Shaping a minibinder for an HPt domain

The site on this target, an HPt domain-containing protein from Nitritalea halalkaliphila, poses a problem of mixed chemistry. Its largely helical surface sets nonpolar side chains among acidic and basic ones, and a binder must cover the former without stripping the latter of water and leaving them unpaired. Here a 65-residue minibinder meets it with two helices. All structures and effects on binding come from computation, not experiment.

Target sequence: MYDFGYLKEITDHDQELMQQVVDEFLLLCEESTAAFSHASSAQDPALLYNFAHKIKPNLVMLGVPKSLVQEVVYLEASGKAATWTEELQARIEQVISLLQVLRRELASATL

Starting binder: MKKERLIRRLDVYLKLLERFREKIEREAREGDGEFELDEEFIEIVEMLTDWIEDAMEELAKVLAQ

Structure prediction before any mutation:
Amino acid sequence: MYDFGYLKEITDHDQELMQQVVDEFLLLCEESTAAFSHASSAQDPALLYNFAHKIKPNLVMLGVPKSLVQEVVYLEASGKAATWTEELQARIEQVISLLQVLRRELASATL
Amino acid sequence: MKKERLIRRLDVYLKLLERFREKIEREAREGDGEFELDEEFIEIVEMLTDWIEDAMEELAKVLAQ
């Protein structure tokens, strides 16, 4: 569920830097799933916006499918607008699930 | 957020931005007027810049404590 093409091209295949970027993303991913879960239960739009905004560029850089990026964009926009619906809560749970899969795949990935 | 983690994250993103700058310079020197920045690369640089500014502001708050 990822593609290192952008990361490799930007870093000129510097394996140490690429690993540092992935390591920082793994931490952000854990923070974001926890934040999304809390934002959902507390219906906290600022928390939702903040972490959707932070994780979005990292997903793009890691070549994640556009469908996941679009779901994060939806969370970001909903948090900014403070629009809380049952659809939003369902989409937050979907993003949490997908991020957990992504984190597990990246943790075992070879650069 | 702990200040050590903010510093590490800043360091990683600043290194990444520097590598992007080096790539642009290399392509501008070697690309004879055919150089074009990928829109996704431009978007990543803009987001990294915003991210660096936000992290610097947060670090300043932590250090003022």

Every substitution is in the binder. Each design is compared with the parent, the best design up to that point.

1. How does predicted binding shift, if at all, with M1F? Result: It stays about the same. Position 1 lies in a loop at the binder's tip, where neither methionine nor phenylalanine makes steady contact with the target. The starting binder remains the parent.

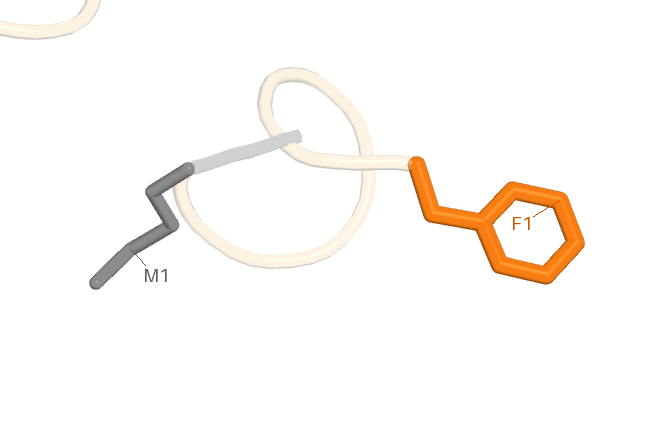
M1F, with the old binder laid onto the new pose and no target residue near enough to draw; close-ups show old side chains in gray, new ones in orange and target residues in blue. Dashes in these pictures mark polar contacts in a single prediction; some don't hold up in repeat predictions, and the text doesn't count them.

2. After L16R, is the binder predicted to attach better? Result: No, far less well. L16, in helix 1, rests against the target's nonpolar I10, V21 and M61. A long, charged arginine probably suits that setting poorly, but the variant yields no reliable pose, so its contacts are unknown.

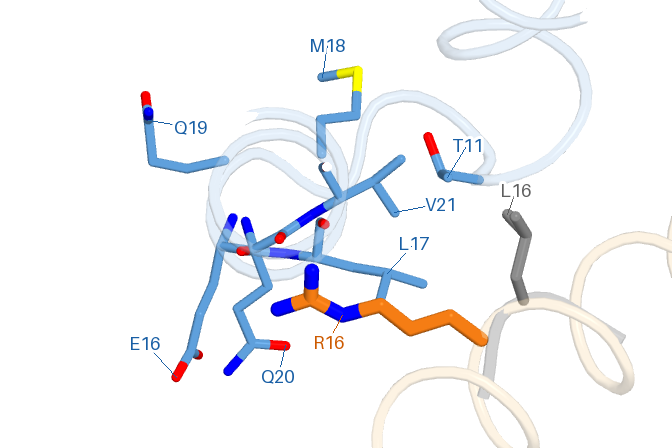
L16R laid onto the parent's pose, near target residues including T11, L17 and V21.

3. How does F41L alter predicted recognition of the target? Result: Recognition improves greatly. In helix 2, phenylalanine lies against the target's Y6 and I10; leucine keeps both and adds E9. Elsewhere, binder K23 and R26 reach target D12, the latter through a salt bridge, although binder K15 and R19 give up some contacts. The smaller side chain may let the helices settle closer to this end of the site. This design becomes the parent.

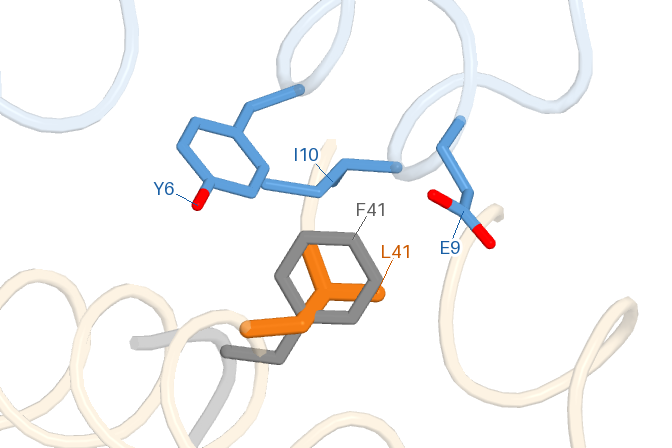
F41L beside target Y6, E9 and I10.

4. Could V12I+A55L cost the binder some of its grip? Result: No, the predicted grip tightens. In helix 1, I12 meets the same target residues as valine did, Q20, V21 and E24, with one more carbon to fill the space. Position 55, in helix 2, has no lasting target contact before or after, though leucine could affect the binder's own packing. Binder W51 also gains target L28. Neither substitution is tested alone, so the credit cannot be divided. Both pass into the new parent.

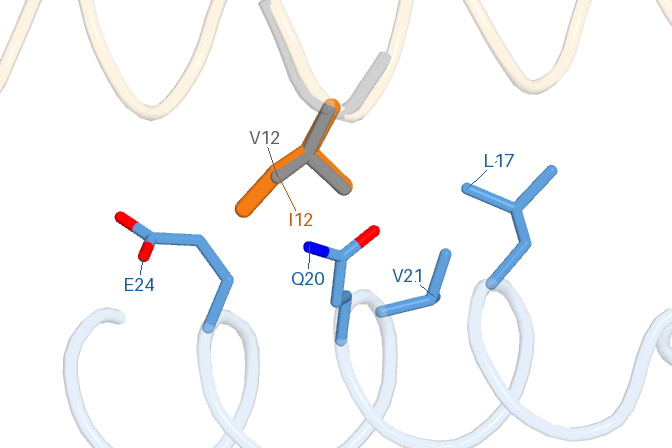
V12I among target L17, Q20, V21 and E24.

5. What would you expect F20L to do to binding strength? Result: It is predicted to weaken it sharply. F20, in helix 1, leans on target I10 and shares a backbone hydrogen bond with it. Leucine retains only the packing, and binder K23 and R26 lose target D12. The ring's bulk may hold this stretch in register.

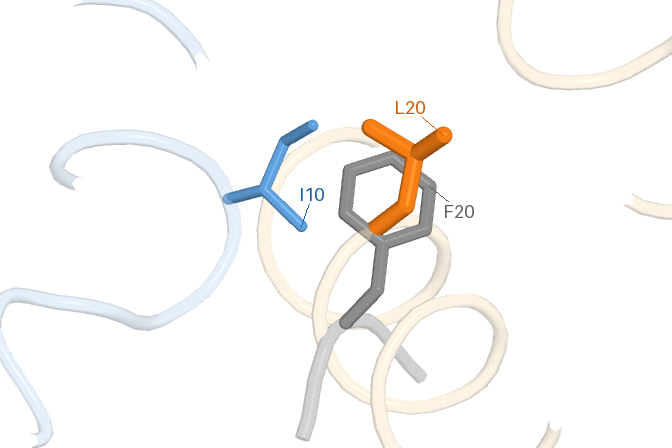
F20L next to target I10.

6. Does R19K move predicted binding up or down? Result: Neither, to any real degree. Lysine preserves this helix 1 position's salt bridge to target D14 and its contacts with T11 and L17. Either long, positive side chain seems adequate, and the parent keeps arginine.

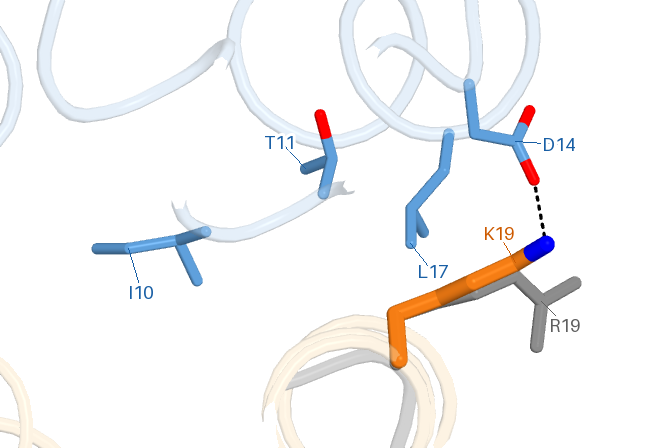
R19K with target I10, T11, D14 and L17.

7. Does the modelled binder attach better after Y13P? Result: No, much less well. Y13, in helix 1, touches target V21 and N58 and hydrogen-bonds to N58. Proline makes no stable contact, and binder R8 and R9 each lose a salt bridge. The missing tyrosine is a likely cause, perhaps compounded by proline's tendency to disrupt helices.

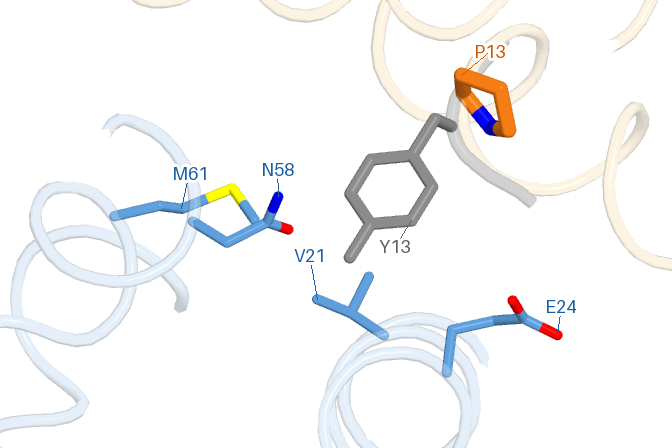
Y13P with target V21, E24, N58 and M61.

8. What does K23N do to predicted recognition? Result: Recognition worsens. K23, in helix 1, lies against target E9 and D12 and forms a salt bridge with E9. Asparagine still touches D12 and hydrogen-bonds to the E9 backbone, but this apparently cannot replace a positive charge between two acids.

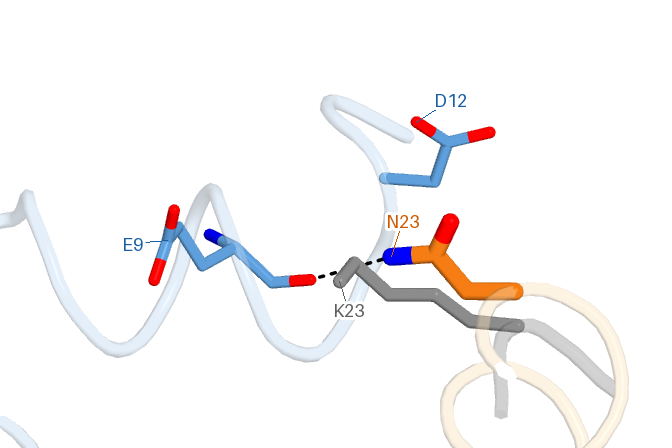
K23N beside target E9 and D12.

9. Could Y13F loosen the binder's hold? Result: Yes, the predicted hold loosens greatly. Only a hydroxyl is removed, yet the ring no longer stays on target V21 or N58, the pose shifts, and binder R9 loses its salt bridges to target E24 and E31. Together with the proline variant, this suggests that the hydrogen bond to N58 helps locate helix 1.

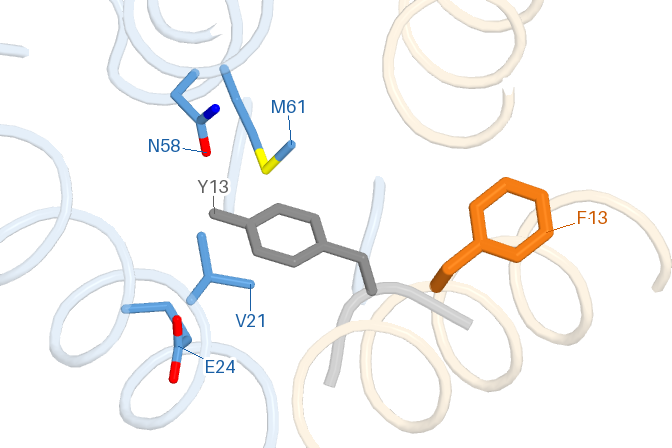
Y13F with target V21, E24, N58 and M61.

10. What should R26Y do to the strength of binding? Result: The prediction is weaker binding. R26, in helix 1, pairs with D12 in a target loop. Tyrosine has no charge to offer that aspartate and finds no other steady partner, which probably explains the loss.

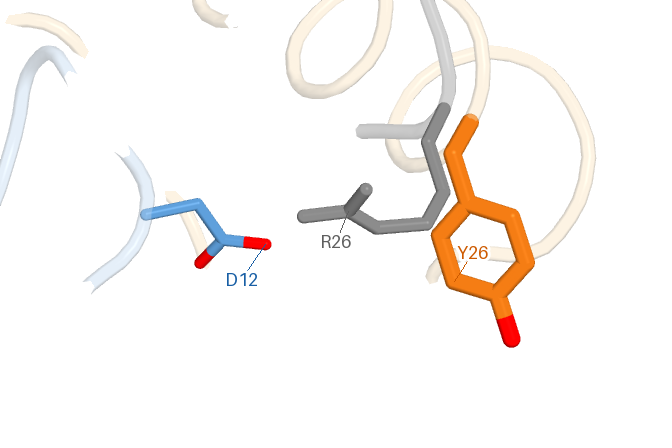
R26Y near target D12.

11. Which way, if any, does K23T shift computed binding? Result: Downward. Threonine only grazes target D12, and the salt bridge to E9 disappears. As with asparagine, a short, neutral side chain appears to lack the reach and charge that suit this acidic corner.

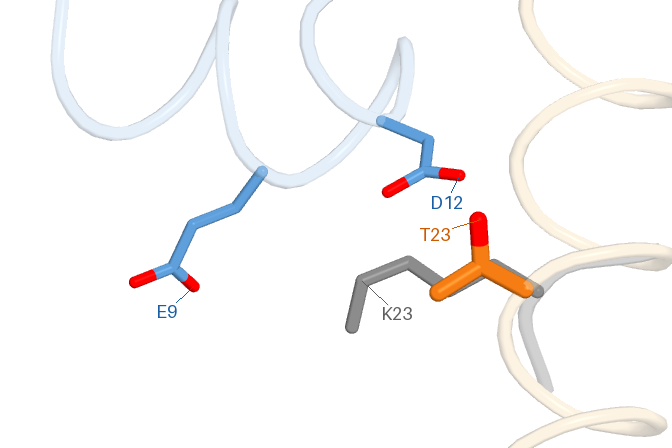
K23T beside target E9 and D12.

12. Is attachment predicted to improve after R26Q? Result: No, it becomes far poorer. Glutamine loses the salt bridge to target D12, and binder K23 also leaves D12 while binder F20 loses its backbone bond to target I10. Both neutral replacements at position 26 point to the value of charge; the wider rearrangement may be why this one costs more.

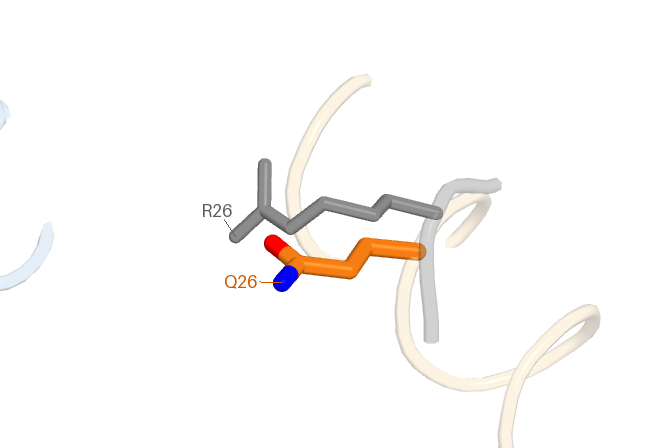
R26Q, with the old binder laid onto the new pose and no target residue near enough to draw.

13. How does I44G affect recognition in the model? Result: Recognition deteriorates sharply. I44, in helix 2, covers the target's Y6, V60 and M61. Glycine merely brushes Y6, and binder E40 loses its hydrogen bond to that tyrosine. Removing the side chain probably leaves a hole over this hydrophobic patch and makes the helix less stable.

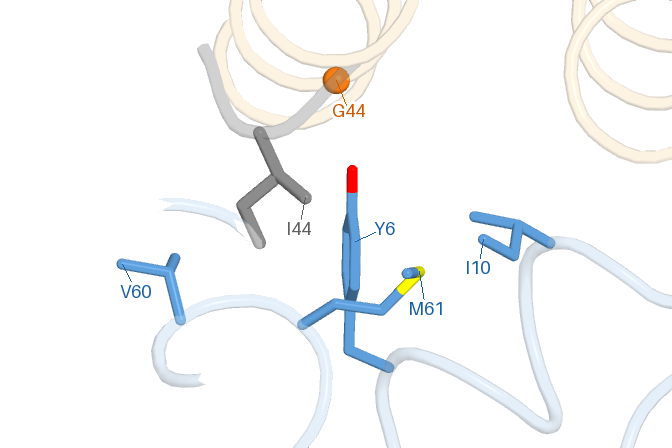
I44G with target Y6, I10, V60 and M61.

14. Might K15N+L41D cost the binder any grip? Result: Yes, a great deal of its predicted grip. In helix 1, N15 touches target L17 just as lysine did. D41 hydrogen-bonds to target Y6 but gives up leucine's packing on Y6, E9 and I10. An acid beside nonpolar I10 and acidic E9 is a plausible culprit, though the two substitutions are not separated.

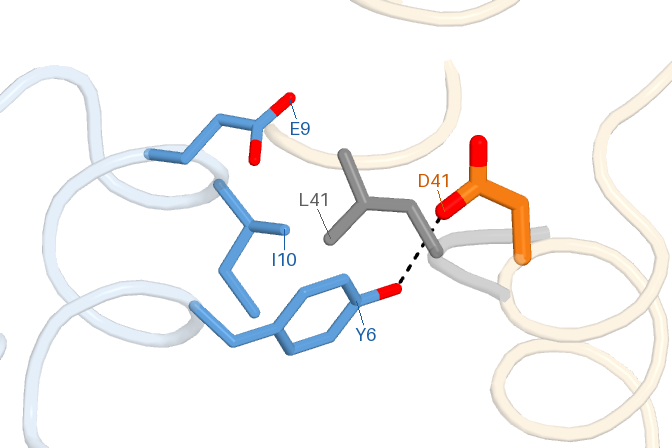
L41D beside target Y6, E9 and I10.

15. What effect on binding would you expect from R8L? Result: A large predicted weakening. R8, in helix 1, forms a salt bridge with target E24, which leucine hardly reaches. Binder R5 switches its own salt bridge from target E31 to E24. That rearrangement suggests this acidic surface is best served by several positive side chains at once.

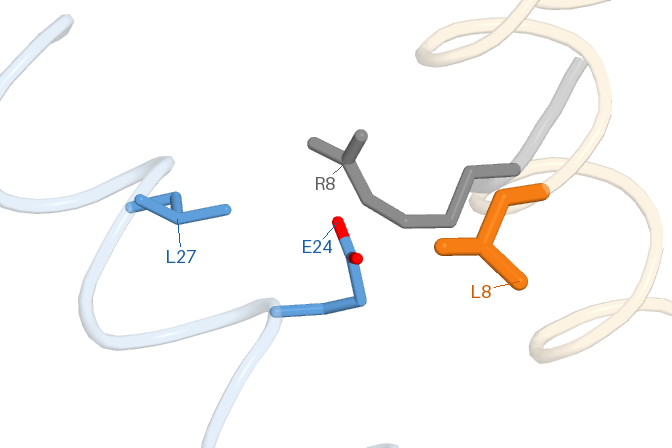
R8L near target E24 and L27.

16. Where does L41F take predicted binding? Result: Steeply downward. The restored phenylalanine touches the same target residues as leucine, Y6, E9 and I10, but binder V45 loses target I10, binder F20 loses its backbone bond there, and binder K23 loses target D12. This agrees with design 3: the ring seems too bulky for its neighbours to seat well.

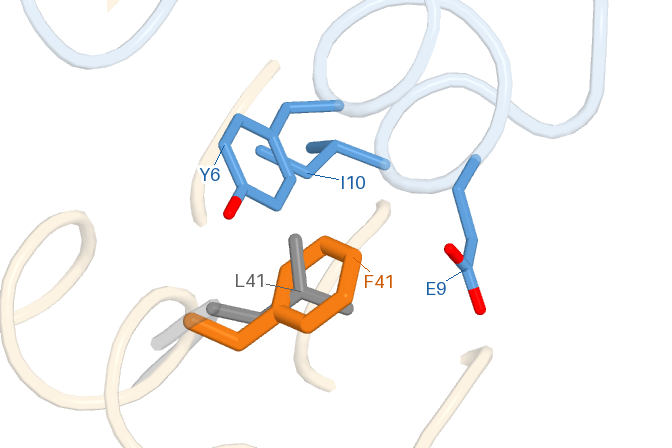
L41F beside target Y6, E9 and I10.

17. With L16V, is the binder expected to attach better? Result: Yes, it attaches better in the model. In the current parent, L16 touches target I10, T11 and M61; valine touches T11 and L17. Binder M47 gains target K56, while binder L48 loses target P57. These exchanges do not clearly explain the gain, although valine and arginine together suggest a preference for something compact and nonpolar. This design becomes the parent.

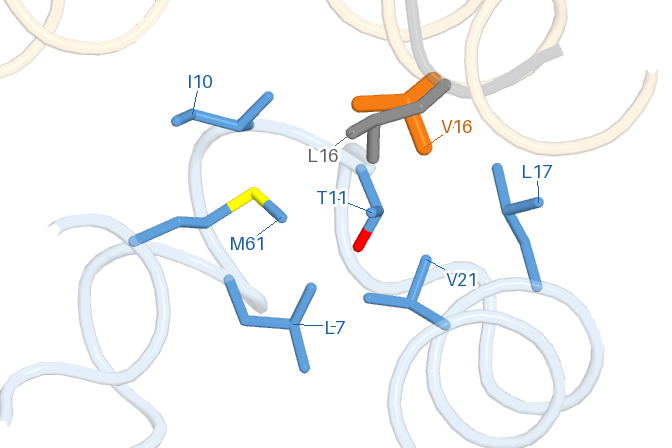
L16V among target L7, I10, T11, L17, V21 and M61.

18. How does K23N+L48N change predicted recognition? Result: It worsens. N23 again trades the salt bridge with target E9 for a hydrogen bond to its backbone. In helix 2, L48 rests on target M61, with which polar asparagine makes only glancing contact. K23N alone was unfavorable in an earlier parent, so the share due to L48N is uncertain.

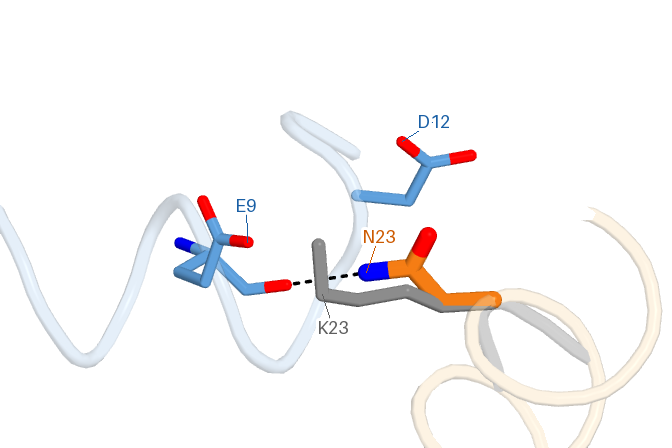
K23N beside target E9 and D12.

The best design overall is design 17, carrying V12I+L16V+F41L+A55L, and it is predicted to bind far better than the starting binder, with a confidently modelled interface.

Final binder: MKKERLIRRLDIYLKVLERFREKIEREAREGDGEFELDEELIEIVEMLTDWIEDLMEELAKVLAQ

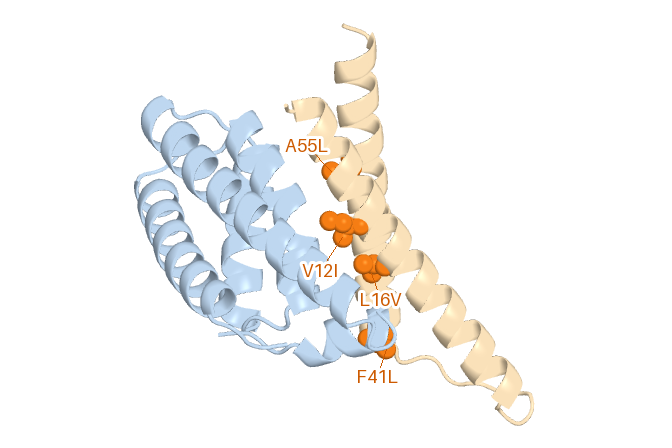
The final complex, with the target in pale blue, the binder in pale orange and side chains that differ from the start as orange spheres.

What does this target want from a binder? The predictions favor a carefully sized hydrophobic centre around target Y6, I10, V60 and M61. On the binder, that means leucine rather than phenylalanine at 41, phenylalanine rather than leucine at 20, and a substantial nonpolar side chain such as isoleucine at 44. Nearby, they favor valine at binder position 16 and tyrosine at 13, its hydroxyl reaching target N58. I12 and L55 are supported only as a pair.

Around that centre, the predictions favor long, positive side chains facing the target's acids: binder R8 for E24, K23 for E9, R26 for D12, and arginine or lysine at 19 for D14. Binder R5, R9, M47 and W51 also line the interface but are not varied. The changes to avoid are neutral replacements at 8, 23 or 26, loss of the tyrosine at 13, glycine at 44, and charge at 16 or, less certainly, at 41.